The target was the ribosomal-protein-S5p-alanine acetyltransferase of Streptococcus.

Target sequence: MKAPLGVWAICSQDNQEMIGSIKFEKIDEIKKEAEIGYFLKKDSWSQGFMTEVVTKLCQLSFEEFGLKQLSIITHLENQASQKVALKSGFNLVRQFKGSDRYTRKMRDYLEFRYIKGEFNE

Starting nanobody, numbered sequentially along its chain: QVQLQESGGGLVQAGGSLRLSCAASGSIFSIFFMGWYRQAPGKEREQVAGIDDDDITNYADSVKGRFTISRDNDTVYLQMNSLKPEDTAVYYCAALIRPLSGSRGYHLYWGQGTQVTVSS

Nobody measured binding here; every structure and outcome came from computation.

## Step 1: L96M and Y106F

We began in the binder's CDR3, where L96 rested against target L92 and L110, and Y106 shared a backbone hydrogen bond with target L76. Against the starting design, our first incumbent, L96M with Y106F was predicted to leave a far poorer binder. The variant had no reliable placement, so either leucine's branched shape or tyrosine's hydroxyl may have mattered.

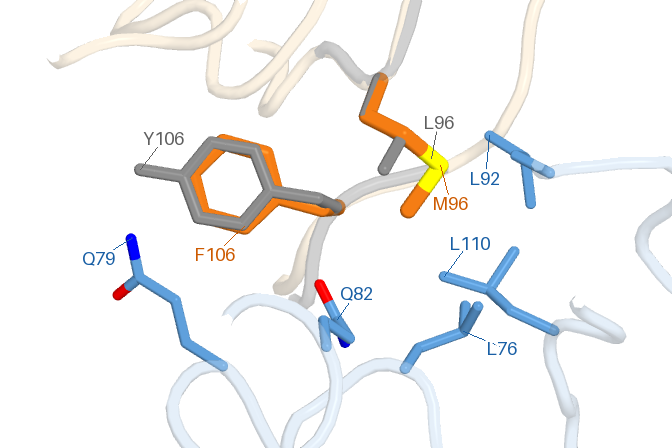
Y106F and L96M overlaid on the earlier pose near target L76, L92 and L110, with old side chains gray, new ones orange and target residues blue. Here and below, any dashes link polar atoms that lie close in one sampled model; some don't hold up in repeat predictions, and the text doesn't count them.

## Step 2: F33Y and N58I

In CDR1, F33 lay against target L86 and L92, while N58 in CDR2 had no steady partner. For this variant, predicted affinity declined. Y33 kept both leucines and I58 reached target G89, so lost contacts were not the explanation. Perhaps a hydroxyl was unwelcome beside the leucines, though N58I could also have been responsible.

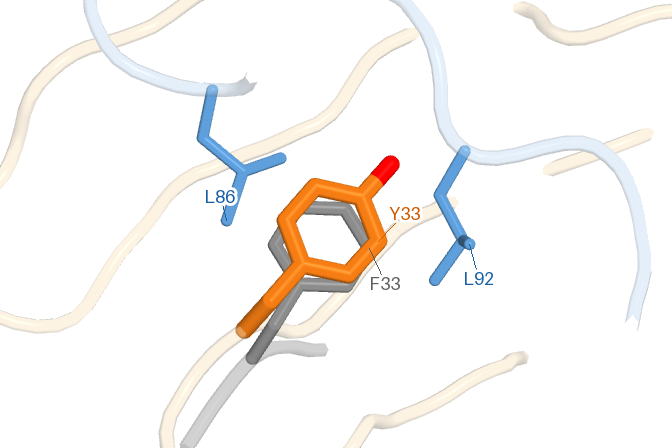
F33Y beside target L86 and L92.

## Step 3: N58V and Y106N

These changes replaced the unengaged N58 and shrank Y106, the backbone partner of target L76. What they produced was much weaker predicted binding, with no dependable pose. Asparagine can make the same backbone bond, which hinted that tyrosine's side chain mattered too, if N58V was not the cause.

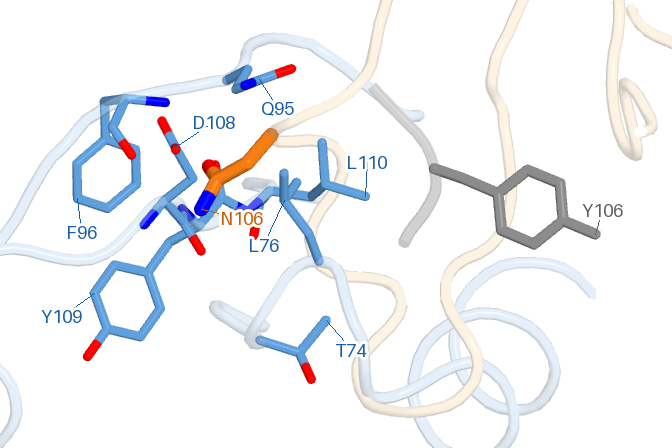
Y106N overlaid on the earlier pose near target L76, Q95 and L110.

## Step 4: I28D and H107Y

I28 in CDR1 made no lasting contact, whereas H107 in CDR3 touched target L76 and hydrogen-bonded to target Q95. The likely effect of the pair was that binding got far weaker. No trustworthy contacts emerged; the larger ring may have fitted badly, or the new charge may have disturbed CDR1.

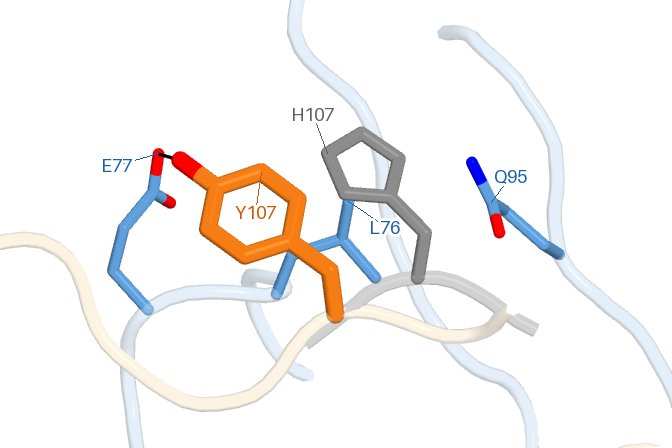
H107Y beside target L76, E77 and Q95.

## Step 5: D52T and R104Y

D52 in CDR2 had no regular partner, and R104 in CDR3 formed a salt bridge with target E77. Against the incumbent, these changes were predicted to leave binding about the same, and were not kept. Y104 let go of the target, but T52 met target L86, binder I56 met target K87, and binder Q47 hydrogen-bonded to the target's L92 backbone. The gains may have offset the loss.

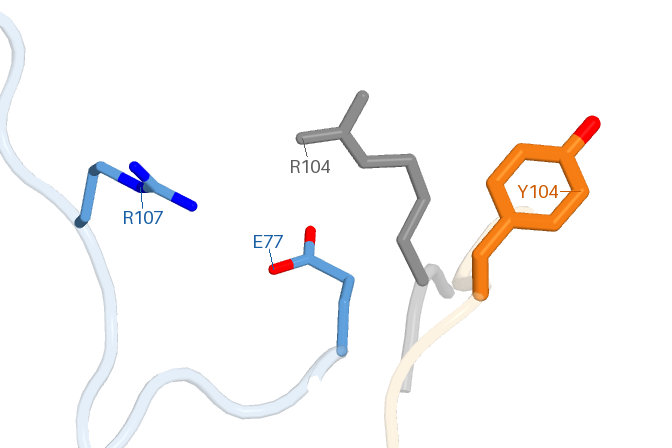
R104Y with target E77 and R107.

## Step 6: R104H and Y106D

Here both the arginine bridging to target E77 and the tyrosine bonded to target L76 were replaced. For this variant, computed affinity fell sharply, and no convincing pose remained. Since R104 had just been exchanged at little net cost, Y106D was the likelier cause.

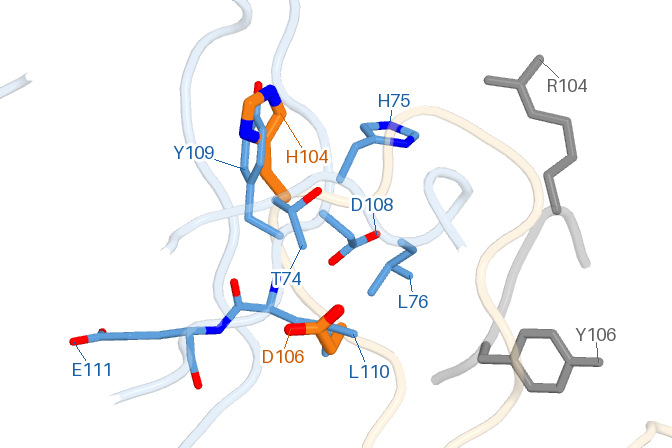
R104H and Y106D overlaid on the earlier pose near target L76, D108 and L110.

## Step 7: F33W and Y59N

This step enlarged F33, the ring against target L86 and L92, and replaced Y59, a CDR2 residue without steady contact. What it produced was tighter predicted binding, and the variant became the incumbent. W33 kept both leucines, N59 stayed unengaged, and framework Q47 gained a hydrogen bond to the target's L92 backbone. A broader ring plausibly covered the hydrophobic patch better, although Y59N may have contributed.

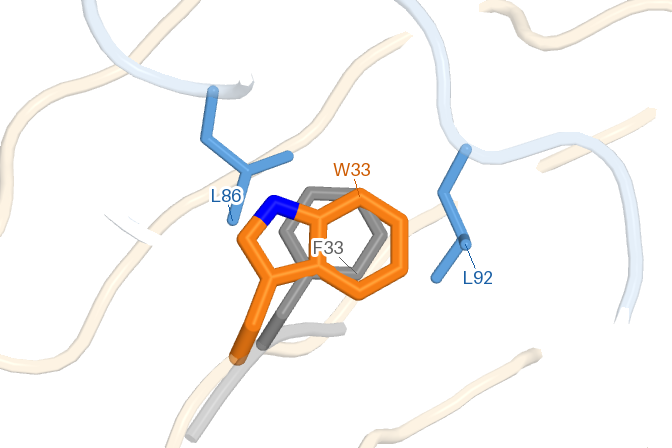
F33W beside target L86 and L92.

## Step 8: F32D and W33I

In CDR1, F32 lay across the target's helical Q79, Q82, K83 and L86, while W33 covered target L86 and L92. The expected effect of replacing both was that binding got much weaker. The nanobody could not be placed reliably, perhaps because a small acid and an isoleucine supplied too little nonpolar surface.

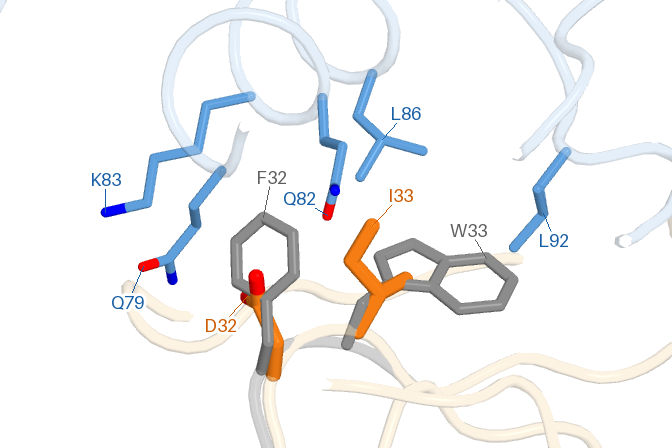
F32D and W33I overlaid on the earlier pose near target Q82, K83, L86 and L92.

## Step 9: F32T and H107Y

F32 on the target helix became threonine, and H107, the partner of target L76 and Q95, became tyrosine. Against the incumbent, this was predicted to leave a far poorer binder. No clear pose emerged. H107Y had now featured in two large losses, making it suspect, though never tested alone.

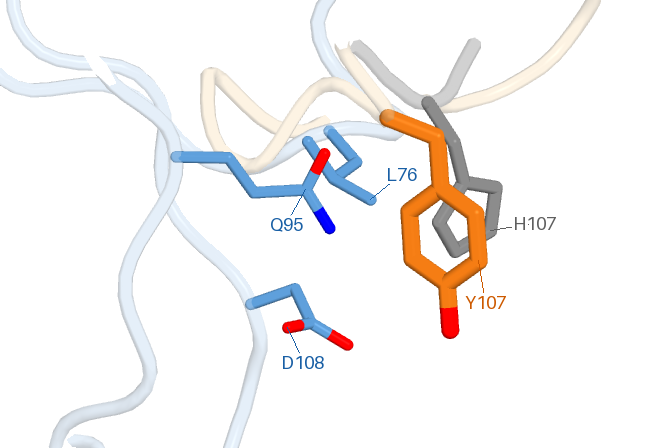
H107Y overlaid on the earlier pose near target L76, Q95 and D108.

## Step 10: G105N and L108P

In CDR3, G105 only grazed target L76 and E77, while L108 leaned on target L92 and R94 and bonded through its backbone to target Q95. For this variant, modelled affinity dropped steeply, leaving the pose uncertain. Proline restricts the backbone and lacks an amide hydrogen, so it may have spoiled the fit against the target strand.

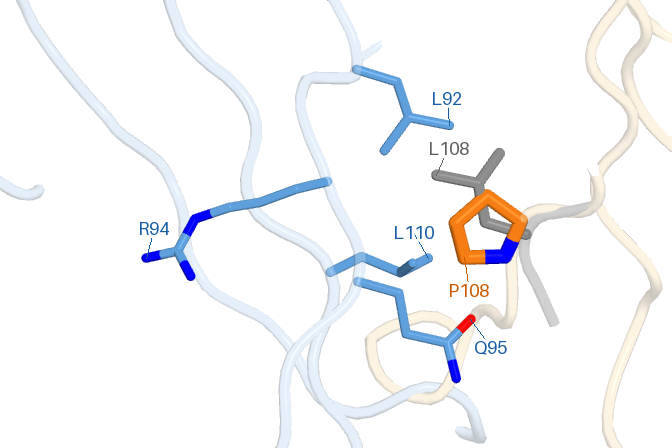
L108P overlaid on the earlier pose near target L92, R94 and Q95.

## Step 11: F32H and G105E

We returned to F32, on the target helix, and G105, at the edge of target L76 and E77. What these changes produced was tighter predicted binding, and both were carried forward. H32 touched target Q82 and K83, hydrogen-bonding to the former, and E105 settled against target L76 and E77. Binder D61 also reached target E118, while binder H107 lost its bond to target Q95. The new contacts apparently outweighed the losses and the repulsion between neighbouring glutamates.

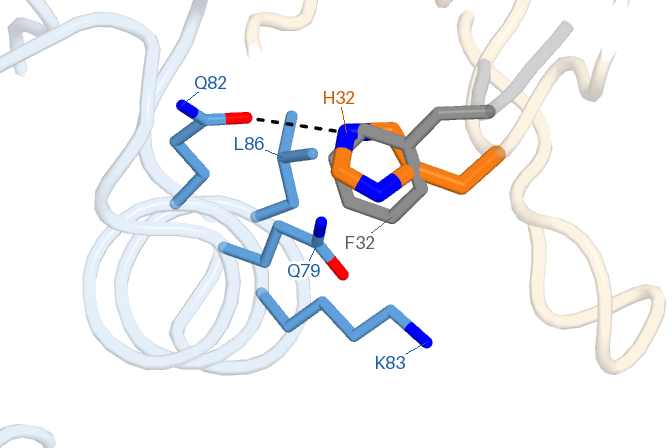
F32H beside target Q79, Q82, K83 and L86.

## Step 12: L96M and L108Q

Both binder leucines touched target L92, with L96 also on target L110 and L108 on target R94 and Q95. The likely effect of exchanging them was that binding got far weaker. No credible pose was found, but more flexible or polar side chains may have suited this hydrophobic patch poorly.

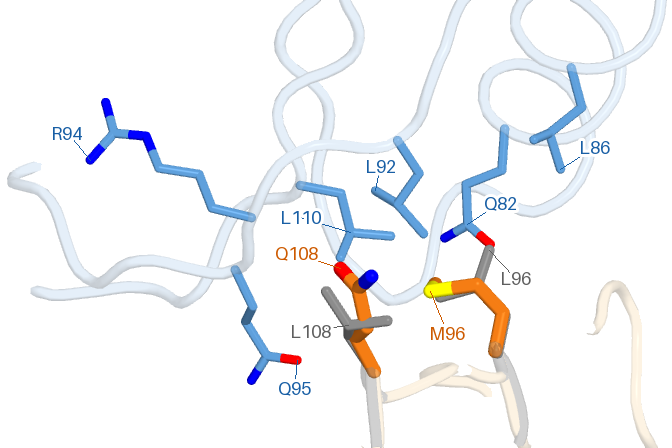
L108Q and L96M overlaid on the earlier pose near target L92, R94, Q95 and L110.

## Step 13: H32M and W33F

H32 had been touching target Q82 and K83, and W33 target L86 and L92. Against the incumbent, H32M with W33F was predicted to give a better binder, which took its place. M32 spanned target Q79, Q82, K83 and L86, while F33 kept only target L86. The hydrogen bonds from binder H32 and Q47 disappeared, as did binder D61's contact with target E118. Flexible methionine may have followed the helix well enough to compensate, though neither change was isolated.

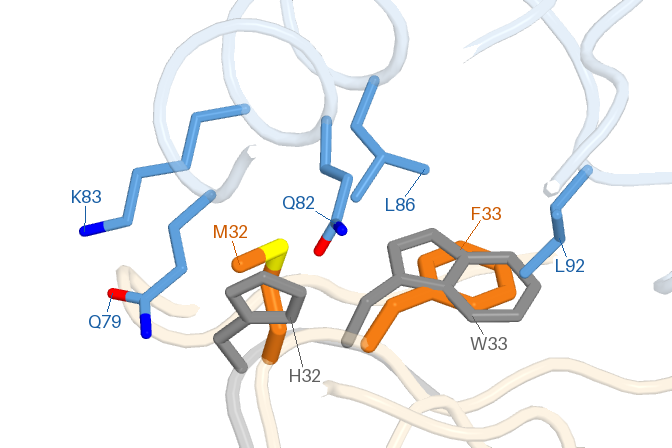
H32M and W33F with target Q79, Q82, K83, L86 and L92.

## Step 14: D52E and R98L

By now binder D52 formed a salt bridge with target K87, and R98 in CDR3 just brushed target Q79. For this variant, predicted affinity declined greatly, with no secure placement. Glutamate kept the charge, so its extra length or the loss of arginine may have been the problem.

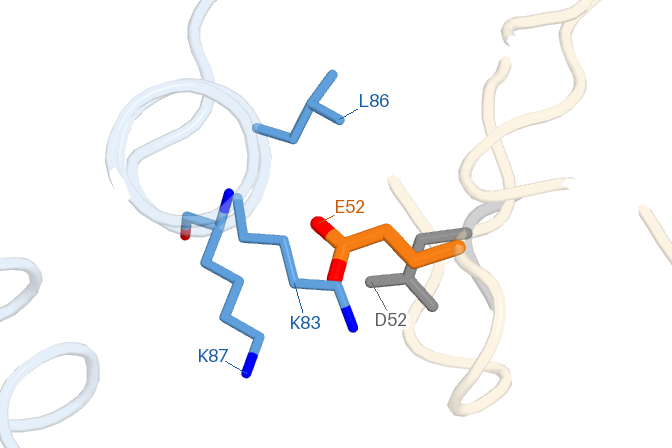
D52E near target K83, L86 and K87.

## Step 15: M32Y and H107K

M32 covered the target helix, and H107 still touched target L76. What replacing them produced was far weaker modelled binding, without reliable contacts to explain it. Position 32 had accepted rings before, which pointed tentatively to tyrosine's hydroxyl or to the lysine's charge beside a leucine.

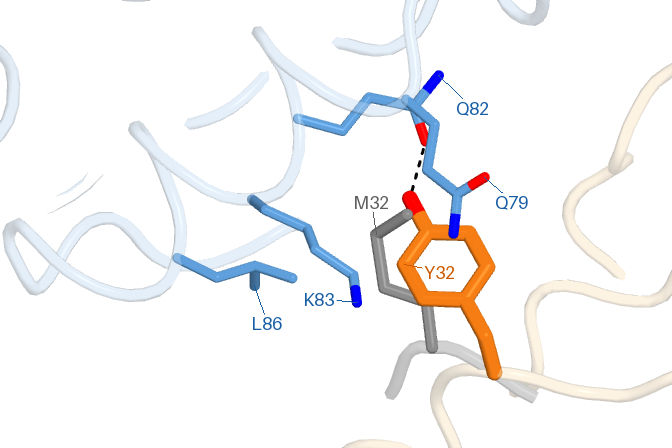
M32Y beside target Q79, Q82, K83 and L86.

## Step 16: N59S and R104Y

Binder N59 had no steady partner, and R104 now bonded through its backbone to target Q79. The expected effect was that binding got neither appreciably stronger nor weaker, so the incumbent stayed. Y104 kept that bond, which may explain the tolerance. S59 skimmed target F119 and N120, and binder K64 gained a hydrogen bond to the latter's backbone, without evident benefit.

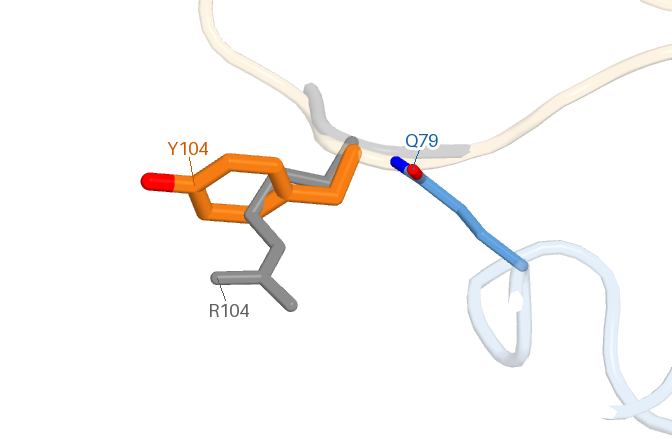
R104Y beside target Q79.

## Step 17: D54E and Y106H

D54 in CDR2 formed a salt bridge with target K87, while Y106 bonded to target L76 and rested on target Q79. Against the incumbent, the pair was predicted to leave a much poorer binder. Its pose was unresolved. Every replacement of Y106 had accompanied a large loss, suggesting a need for tyrosine itself, though the longer acid may also have hurt.

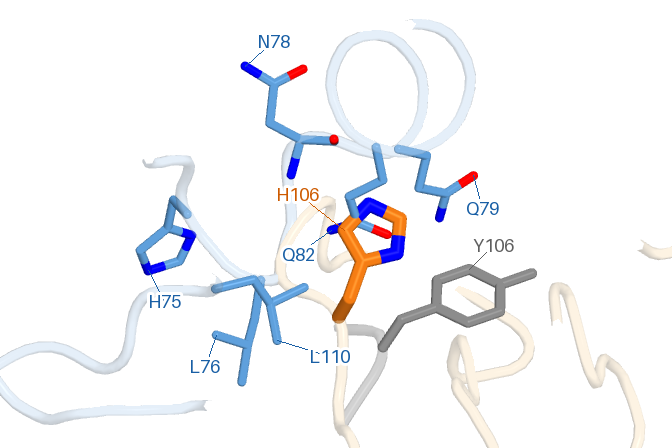
Y106H overlaid on the earlier pose near target L76, Q79 and Q82.

## Step 18: N59Y and L108K

Binder N59 remained unengaged, and L108 lay along target L92, R94 and Q95. For this variant, computed affinity declined steeply, and no firm pose emerged. Lysine may have brought an unwelcome positive charge beside the target's L92 and R94.

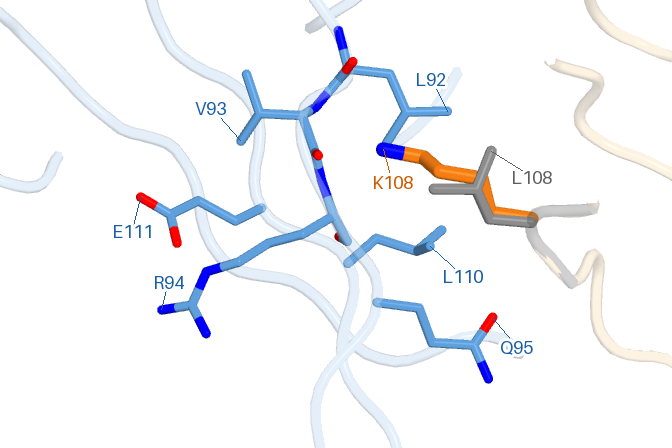
L108K overlaid on the earlier pose near target L92, R94 and Q95.

## What the predictions favored

The best design came from step 13 and carried F32M, Y59N and G105E relative to the start. It was predicted to bind far better, with a confidently modelled interface.

Final sequence: QVQLQESGGGLVQAGGSLRLSCAASGSIFSIMFMGWYRQAPGKEREQVAGIDDDDITNNADSVKGRFTISRDNDTVYLQMNSLKPEDTAVYYCAALIRPLSGSREYHLYWGQGTQVTVSS

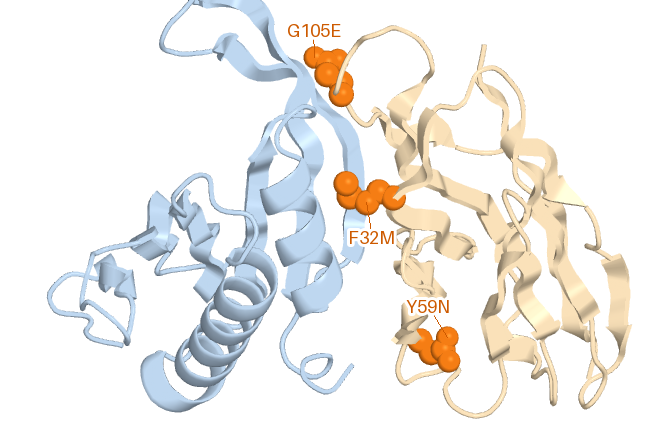
The final complex, with the target pale blue, the binder pale orange and side chains that differ from the start as orange spheres.

On the target helix, the predictions favored methionine at binder position 32, beside phenylalanine at 33, where tryptophan also served. The binder's aspartates supplied complementary charge, D53 to target K83, and D52 and D54 to target K87. Framework Y37 and Q47, never varied, hydrogen-bonded to target L92 and N91, respectively.

In CDR3, they favored leucines at 96 and 108 against the target strands, and E105, Y106 and H107 around target L76. Binder positions 59 and 104 looked more forgiving.

Because changes came in pairs, individual blame remained uncertain. Still, the predictions argued against small polar residues at 32, tyrosine at 32 or 33, longer acids at 52 or 54, and replacing the binder's L96, Y106, H107 or L108.